Interviewer: The target is a nucleotidyltransferase from Flavobacterium: MENQDIRWKQRFQHFVNAFKQLKNAKQLKSERAFTELELQGVIQAFEVSQELSWKVMKDFLEEQGKTDLFGSKNAVKEAFNVGLILNGEIWLEMIKSRNITSHIYDQTEVLAILEIILNDYFPVFIGFEEKMKTYL

The starting nanobody, numbered sequentially along its chain, is: QVQLQESGGGLVQAGGSLRLSCAASGSIISESLMTWYRQAPGKQREWVATMVPSGSTHYASSVEGRFTLSRDNAKNTVYLQMNSLKPEDTAVYYCNLIDPSGSYWGQGTQVTVSS

The two are predicted to dock like this:
């Protein structure tokens, strides 16, 4: 099959790579405290994973013939409407969290978002990864 | 100008309850990350609980099941209900608001739990 030439599949590979960083972070957190550099790396991995995931949704839905998918909110809402993703409210929440993470400059502020990313957003990315693999 | 005004701290016996309030002006709490932190003397500041803009709440394991975040959007105020208080909950509690323009802190409110 020529799956590697399809836009959403290429972007999905980038998502898998970015999300692997979050998987590694969750494992590392169970073993020790993060260094300052590692904290910033987790934030970056979340930001990239969130951005790539809605772009994968958009690319996939456009291949299926959907039109008028303007921006992350619309892509997420339509992905939920057609059953590509579950729990659309958390996906919309992640869009807002992604916008806020660009303003986090203090290690204390990072602790709150780090816990949310690794405990509450992480399972949502797992579900998305598993779902998109069924279309490969 | 974003400003946060905390209230509700005080002295309470172990097993008791307190409700902290954080009233915000200059920003909309339903579009912000609203977080409580606490700091005991000689210790680093510790994350307690966060409400994200959607209204979902997230808690540190040390307080989960005992503390409850809520908000009143009409009053632009976040509440931390603290039940089954323990001496180790003794700290200055700080409210933090993060929105697209920045991060803002209250002055803190003292919570003291006697054994």

Designer: All the structures and binding outcomes here are computed, not measured.

Interviewer: What does S54Y/H58Y do to the binder?

Designer: S54 hydrogen-bonds to target E93, while H58 touches target I116 and hydrogen-bonds to D120. The design ranks about the same, so the start remains the working design. Y58 takes over the bond to E93, and the one to D120 disappears, so the added aromatic packing may only offset that loss.

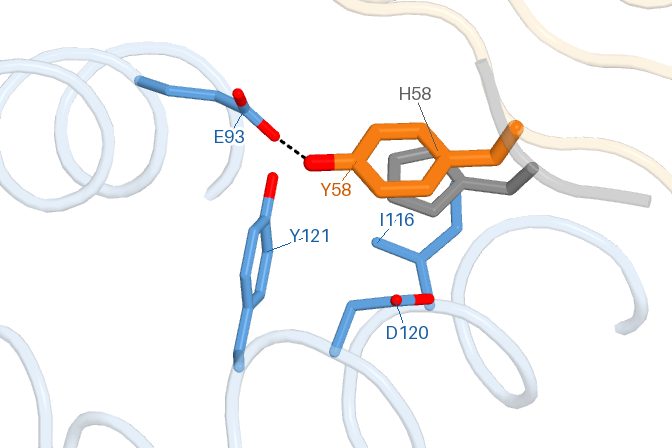
H58Y beside target E93, I116, D120 and Y121, with the old side chain gray, the new one orange and target residues blue. Throughout, dashed lines are the polar contacts of just the one model drawn; the discussion ignores those that don't recur across predictions.

Interviewer: What about N96I/D99R, in CDR3?

Designer: N96 only grazes target E109, and D99 grazes target H103. The pair ranks worse. Neither replacement holds a contact, and the binder's P100 loses its backbone hydrogen bond to H103, perhaps because the loop shifts.

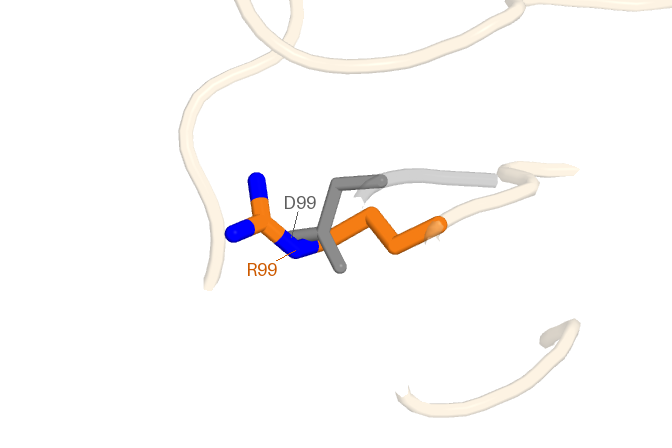
D99R, with no target residue near enough to draw.

Interviewer: And L33G/I98V?

Designer: Both original residues rest against target I100, and I98 also meets target E109. This is predicted to diminish binding sharply. No reliable binding arrangement emerges, so I can only infer that shrinking both side chains removes important hydrophobic packing.

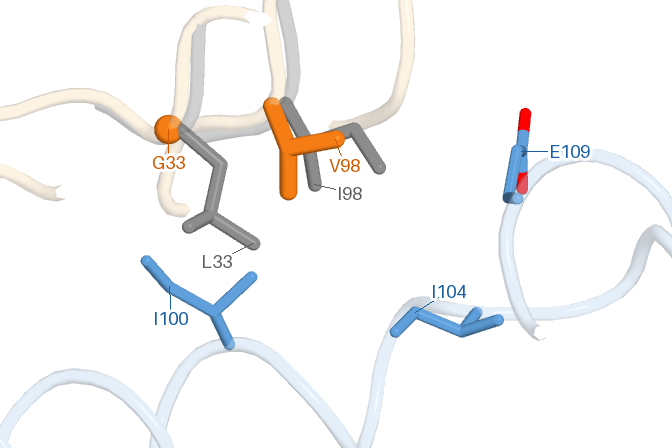
L33G/I98V laid onto the earlier pose, with target I100, I104 and E109.

Interviewer: How does L33Y/S56R fare?

Designer: L33 touches target I100, and S56 hardly reaches target E93. The ranking is essentially unchanged, so neither is kept. Y33 adds hydrogen bonds to target S97, and R56 forms a salt bridge with E93. The cost of stripping water from polar groups may cancel those gains.

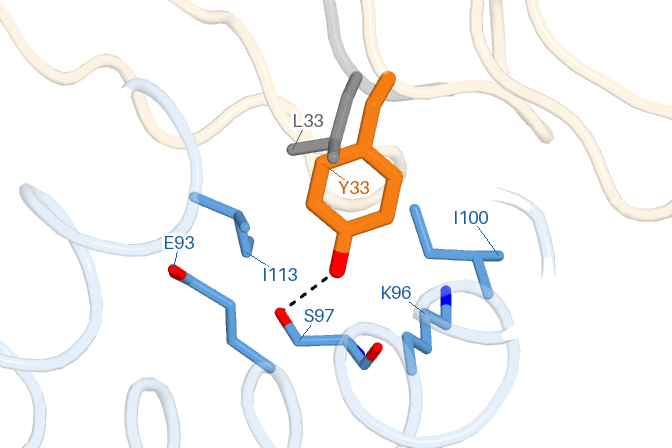
L33Y with target E93, K96, S97, I100 and I113.

Interviewer: What happens with S54R/N96H?

Designer: S54 bonds to target E93, while N96 brushes target E109. This ranks level with the start, which stays. R54 makes salt bridges to target E93 and D120, and H96 hydrogen-bonds to E109. Binder T50 and I98 lose some packing, however, which may balance the new bonds.

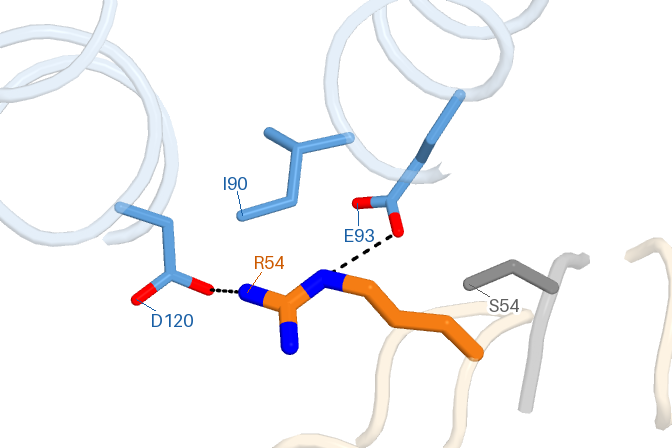
S54R with target I90, E93 and D120.

Interviewer: And T35D/T50M?

Designer: T35 just reaches target A112, and T50 lies against target I116. The design ranks far worse, with no dependable placement on the target. A buried charge or a longer side chain could suit this nonpolar patch poorly, but their effects cannot be separated.

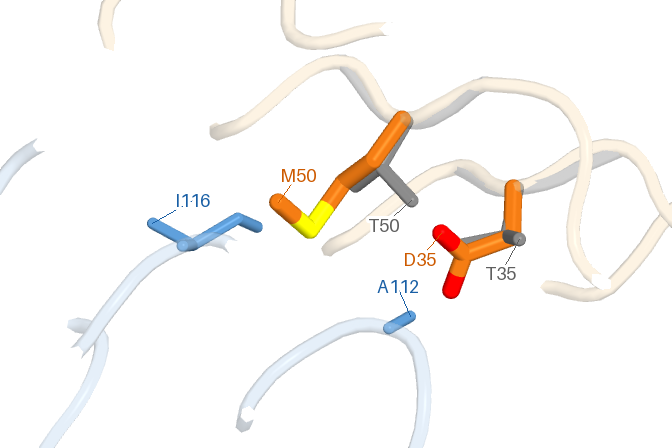
T35D/T50M laid onto the earlier pose, with target A112 and I116.

Interviewer: What comes of S56R/H58R?

Designer: S56 skims target E93, and H58 contacts target I116 and D120. The pair is predicted to boost binding greatly and becomes the working design. R56 forms a salt bridge with E93 and leans on target I90. R58 pairs with D120 and lies along target E115, I116 and N119. Long, positive side chains probably suit these acids set among hydrophobic residues. Since S56R brings no gain alongside L33Y, the benefit may depend on R58 or on the combination.

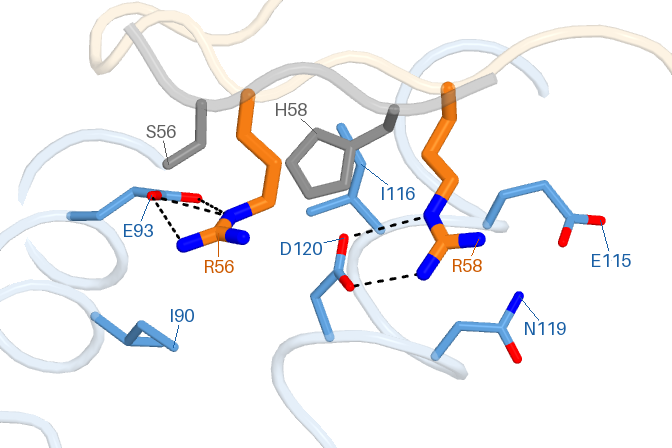
S56R/H58R with target I90, E93, E115, I116, N119 and D120.

Interviewer: From there, what does V52K/P53L do?

Designer: V52 sits against target E93 and I116, while P53 lightly touches target K96 and I100. It ranks far worse. K52 gains salt bridges to target E93 and D120, but the binder's R56 loses its packing against D120. Lysine may compete with the arginines, or losing proline may loosen CDR2.

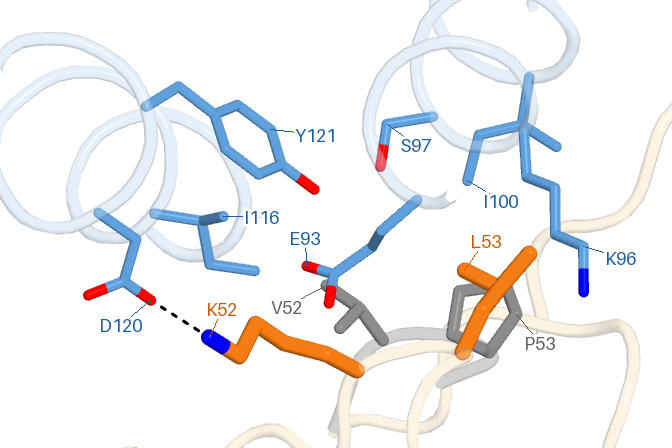
V52K/P53L with target residues including E93, K96, I116 and D120.

Interviewer: How about V52L/R58Y?

Designer: V52 touches target E93 and I116, and R58 holds its salt bridge to target D120. Predicted binding diminishes steeply. L52 keeps the same partners, while Y58 offers D120 a hydrogen bond in place of a charge pair. Both the lost charge and leucine's bulk could contribute.

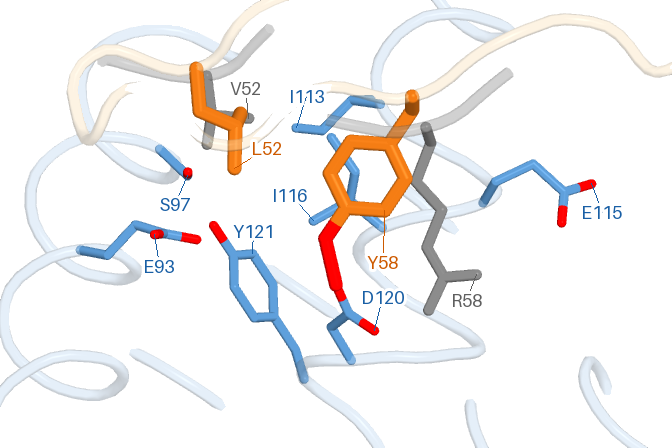
V52L/R58Y with target residues including E93, E115, I116 and D120.

Interviewer: And R56W/S103K?

Designer: R56 pairs with target E93, and S103 hydrogen-bonds to target E109. The result ranks far worse than the working design. W56 retains only the contact with target I90, while K103 gains a salt bridge to E109. Losing the arginine is a plausible cause, though the lysine may also cost something.

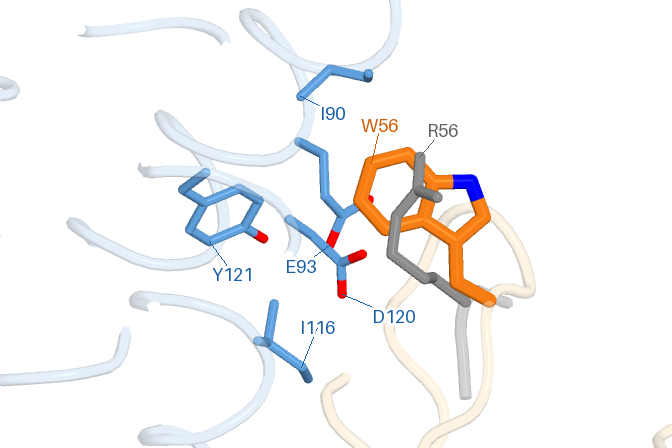
R56W with target I90, E93, I116, D120 and Y121.

Interviewer: What about R56V/I98S?

Designer: R56 reaches target I90, E93 and D120, and I98 covers target I100, I104 and E109. These substitutions are expected to diminish binding greatly. V56 scarcely reaches D120, and S98 only brushes I100. Both seem too short to replace the lost salt bridge and packing.

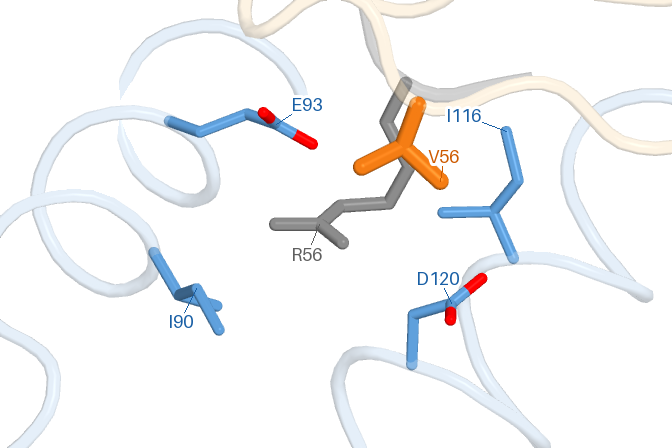
R56V with target I90, E93, I116 and D120.

Interviewer: How does S30D/S54G compare?

Designer: S30 has no lasting target contact, and S54 hydrogen-bonds to target E93. This ranks better, so both substitutions join the arginines in the working design. Neither new residue holds a contact, but binder P100 now meets target I100, and binder W105 hydrogen-bonds to target E109. Glycine might let CDR2 settle differently, though the contacts give no clear explanation.

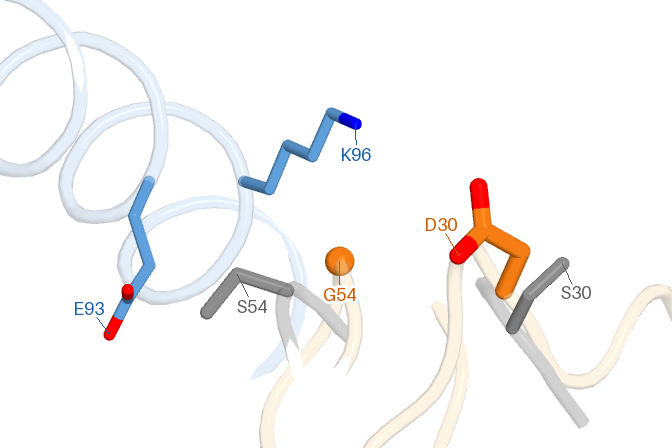
S30D/S54G with target E93 and K96.

Interviewer: What follows from R56V/G102N?

Designer: R56 now bridges target E93 and D120, while G102 grazes target H103. The design ranks far worse. V56 makes only faint contact with those acids, and N102 merely skims target H103 and Y105. Every design that removes R56 suffers heavily, suggesting that its charge and reach matter.

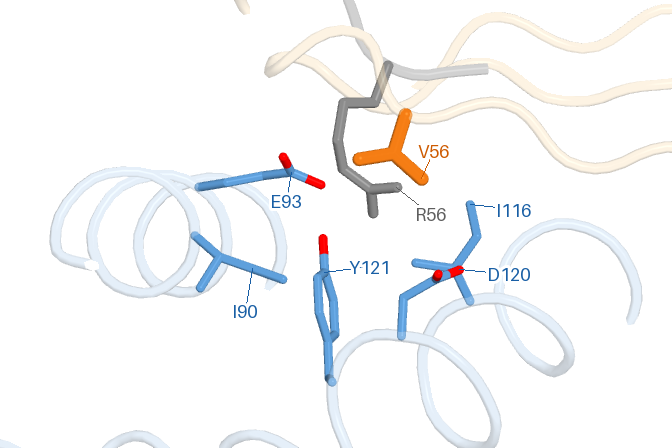
R56V with target I90, E93, I116, D120 and Y121.

Interviewer: And V52L/T57L?

Designer: V52 meets target E93 and I116, whereas T57 has no stable target partner. Modelled binding diminishes. L52 keeps the same neighbors and L57 gains none, so the contacts do not explain the drop.

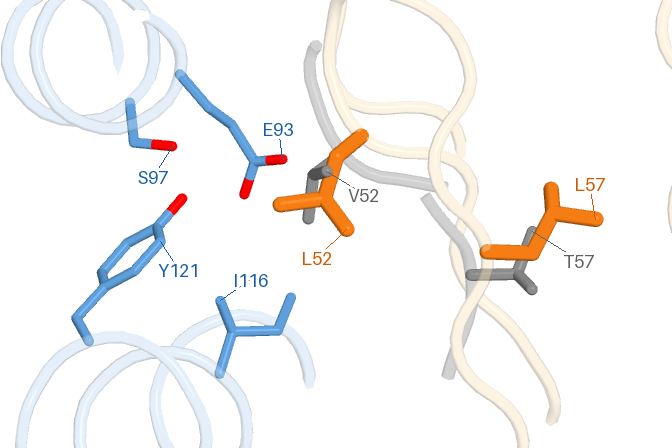
V52L/T57L with target E93, S97, I116 and Y121.

Interviewer: What does V52L/S101R give?

Designer: V52 again starts against target E93 and I116, and S101 is at the edge of target H103. This too ranks worse. The replacements keep those contacts, while binder W47 loses touch with target E115. V52L is never tested alone, but its recurrence in poorer designs suggests that valine fits this space better.

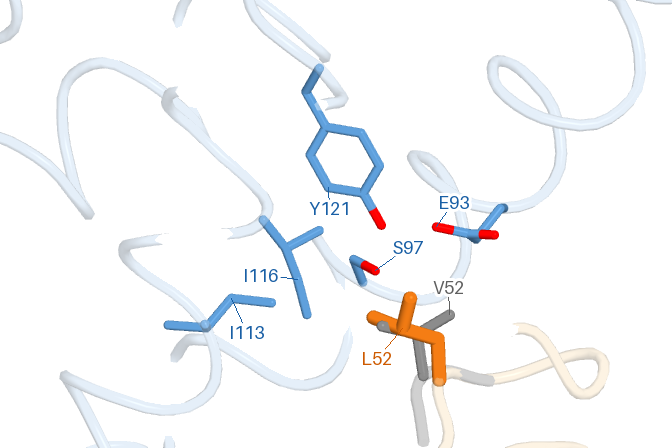
V52L with target E93, S97, I113, I116 and Y121.

Interviewer: How about I98V/D99N?

Designer: I98 rests on target H103, I104 and E109, and D99 brushes target I100 and H103. The pair is predicted to diminish binding. V98 touches I100 and H103 but misses I104 and E109, while N99 stays peripheral. Binder R56 also loses its bridge to target D120. Isoleucine's extra carbon may help seat the loop, though the lost charge at 99 could matter too.

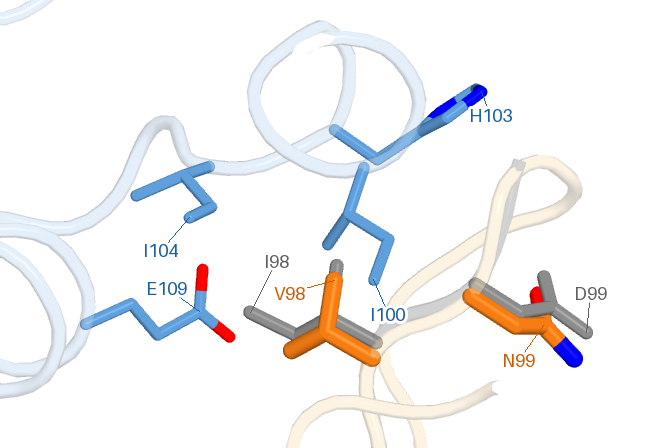
I98V/D99N with target I100, H103, I104 and E109.

Interviewer: And R58N/N96D?

Designer: R58 pairs with target D120, and N96 lies just within reach of target E109. It ranks worse. N58 gives up the salt bridge and bonds to the backbone of target A112, while D96 puts a negative charge beside E109. Binder Y37 also loses its hold on target T108. Lost attraction and added repulsion could both be responsible.

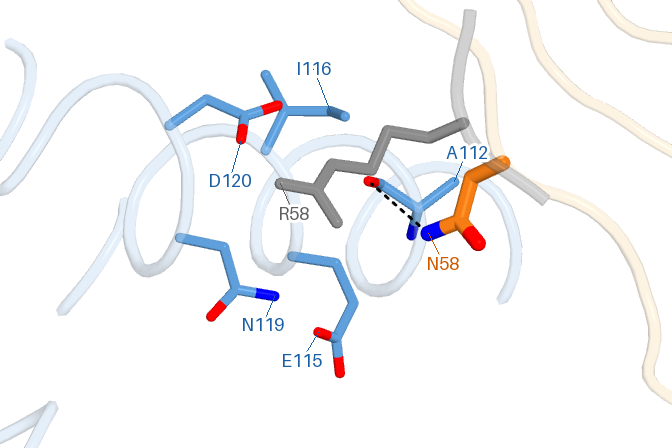
R58N with target A112, E115, I116, N119 and D120.

Interviewer: Which design comes out best overall?

Designer: The one carrying S30D/S54G/S56R/H58R, which ranks far better than the start and has a confidently predicted interface: QVQLQESGGGLVQAGGSLRLSCAASGSIIDESLMTWYRQAPGKQREWVATMVPGGRTRYASSVEGRFTLSRDNAKNTVYLQMNSLKPEDTAVYYCNLIDPSGSYWGQGTQVTVSS

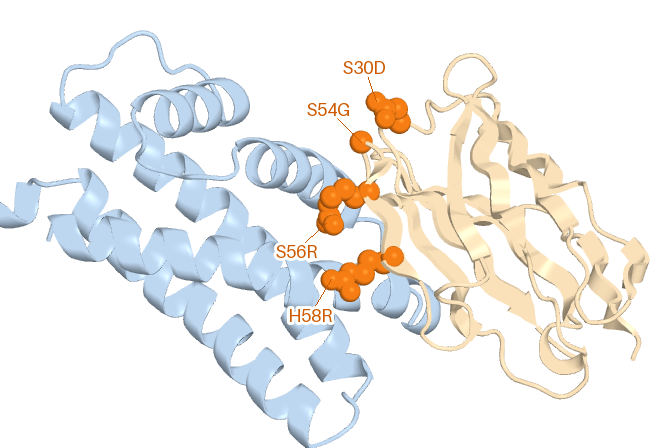
The final complex, with the target pale blue, the binder pale orange and side chains that differ from the start as orange spheres.

Interviewer: What does this target want from a binder?

Designer: The predictions favor arginines at binder positions 56 and 58, facing target E93 and D120, with a compact valine at 52 against target I116. They also favor keeping hydrophobic L33 and I98 against the target's I100 to I104 stretch. D30 and G54 help as a pair, for unclear reasons.

In the model, the binder's framework residues Y37, W47 and W105 hold the target helix from T108 to E115, while binder P100 and S103 hydrogen-bond to target H103 and E109 respectively.

Because the substitutions come in pairs, lessons about single positions remain inferences. With that caution, the predictions argue against removing either arginine, enlarging V52, shrinking L33 or I98, combining an acid at 35 with methionine at 50, or placing an acid beside target E109. Extra salt bridges from binder positions 52, 54 or 103 bring no predicted gain in these designs, so positive charge is favored specifically at 56 and 58 together.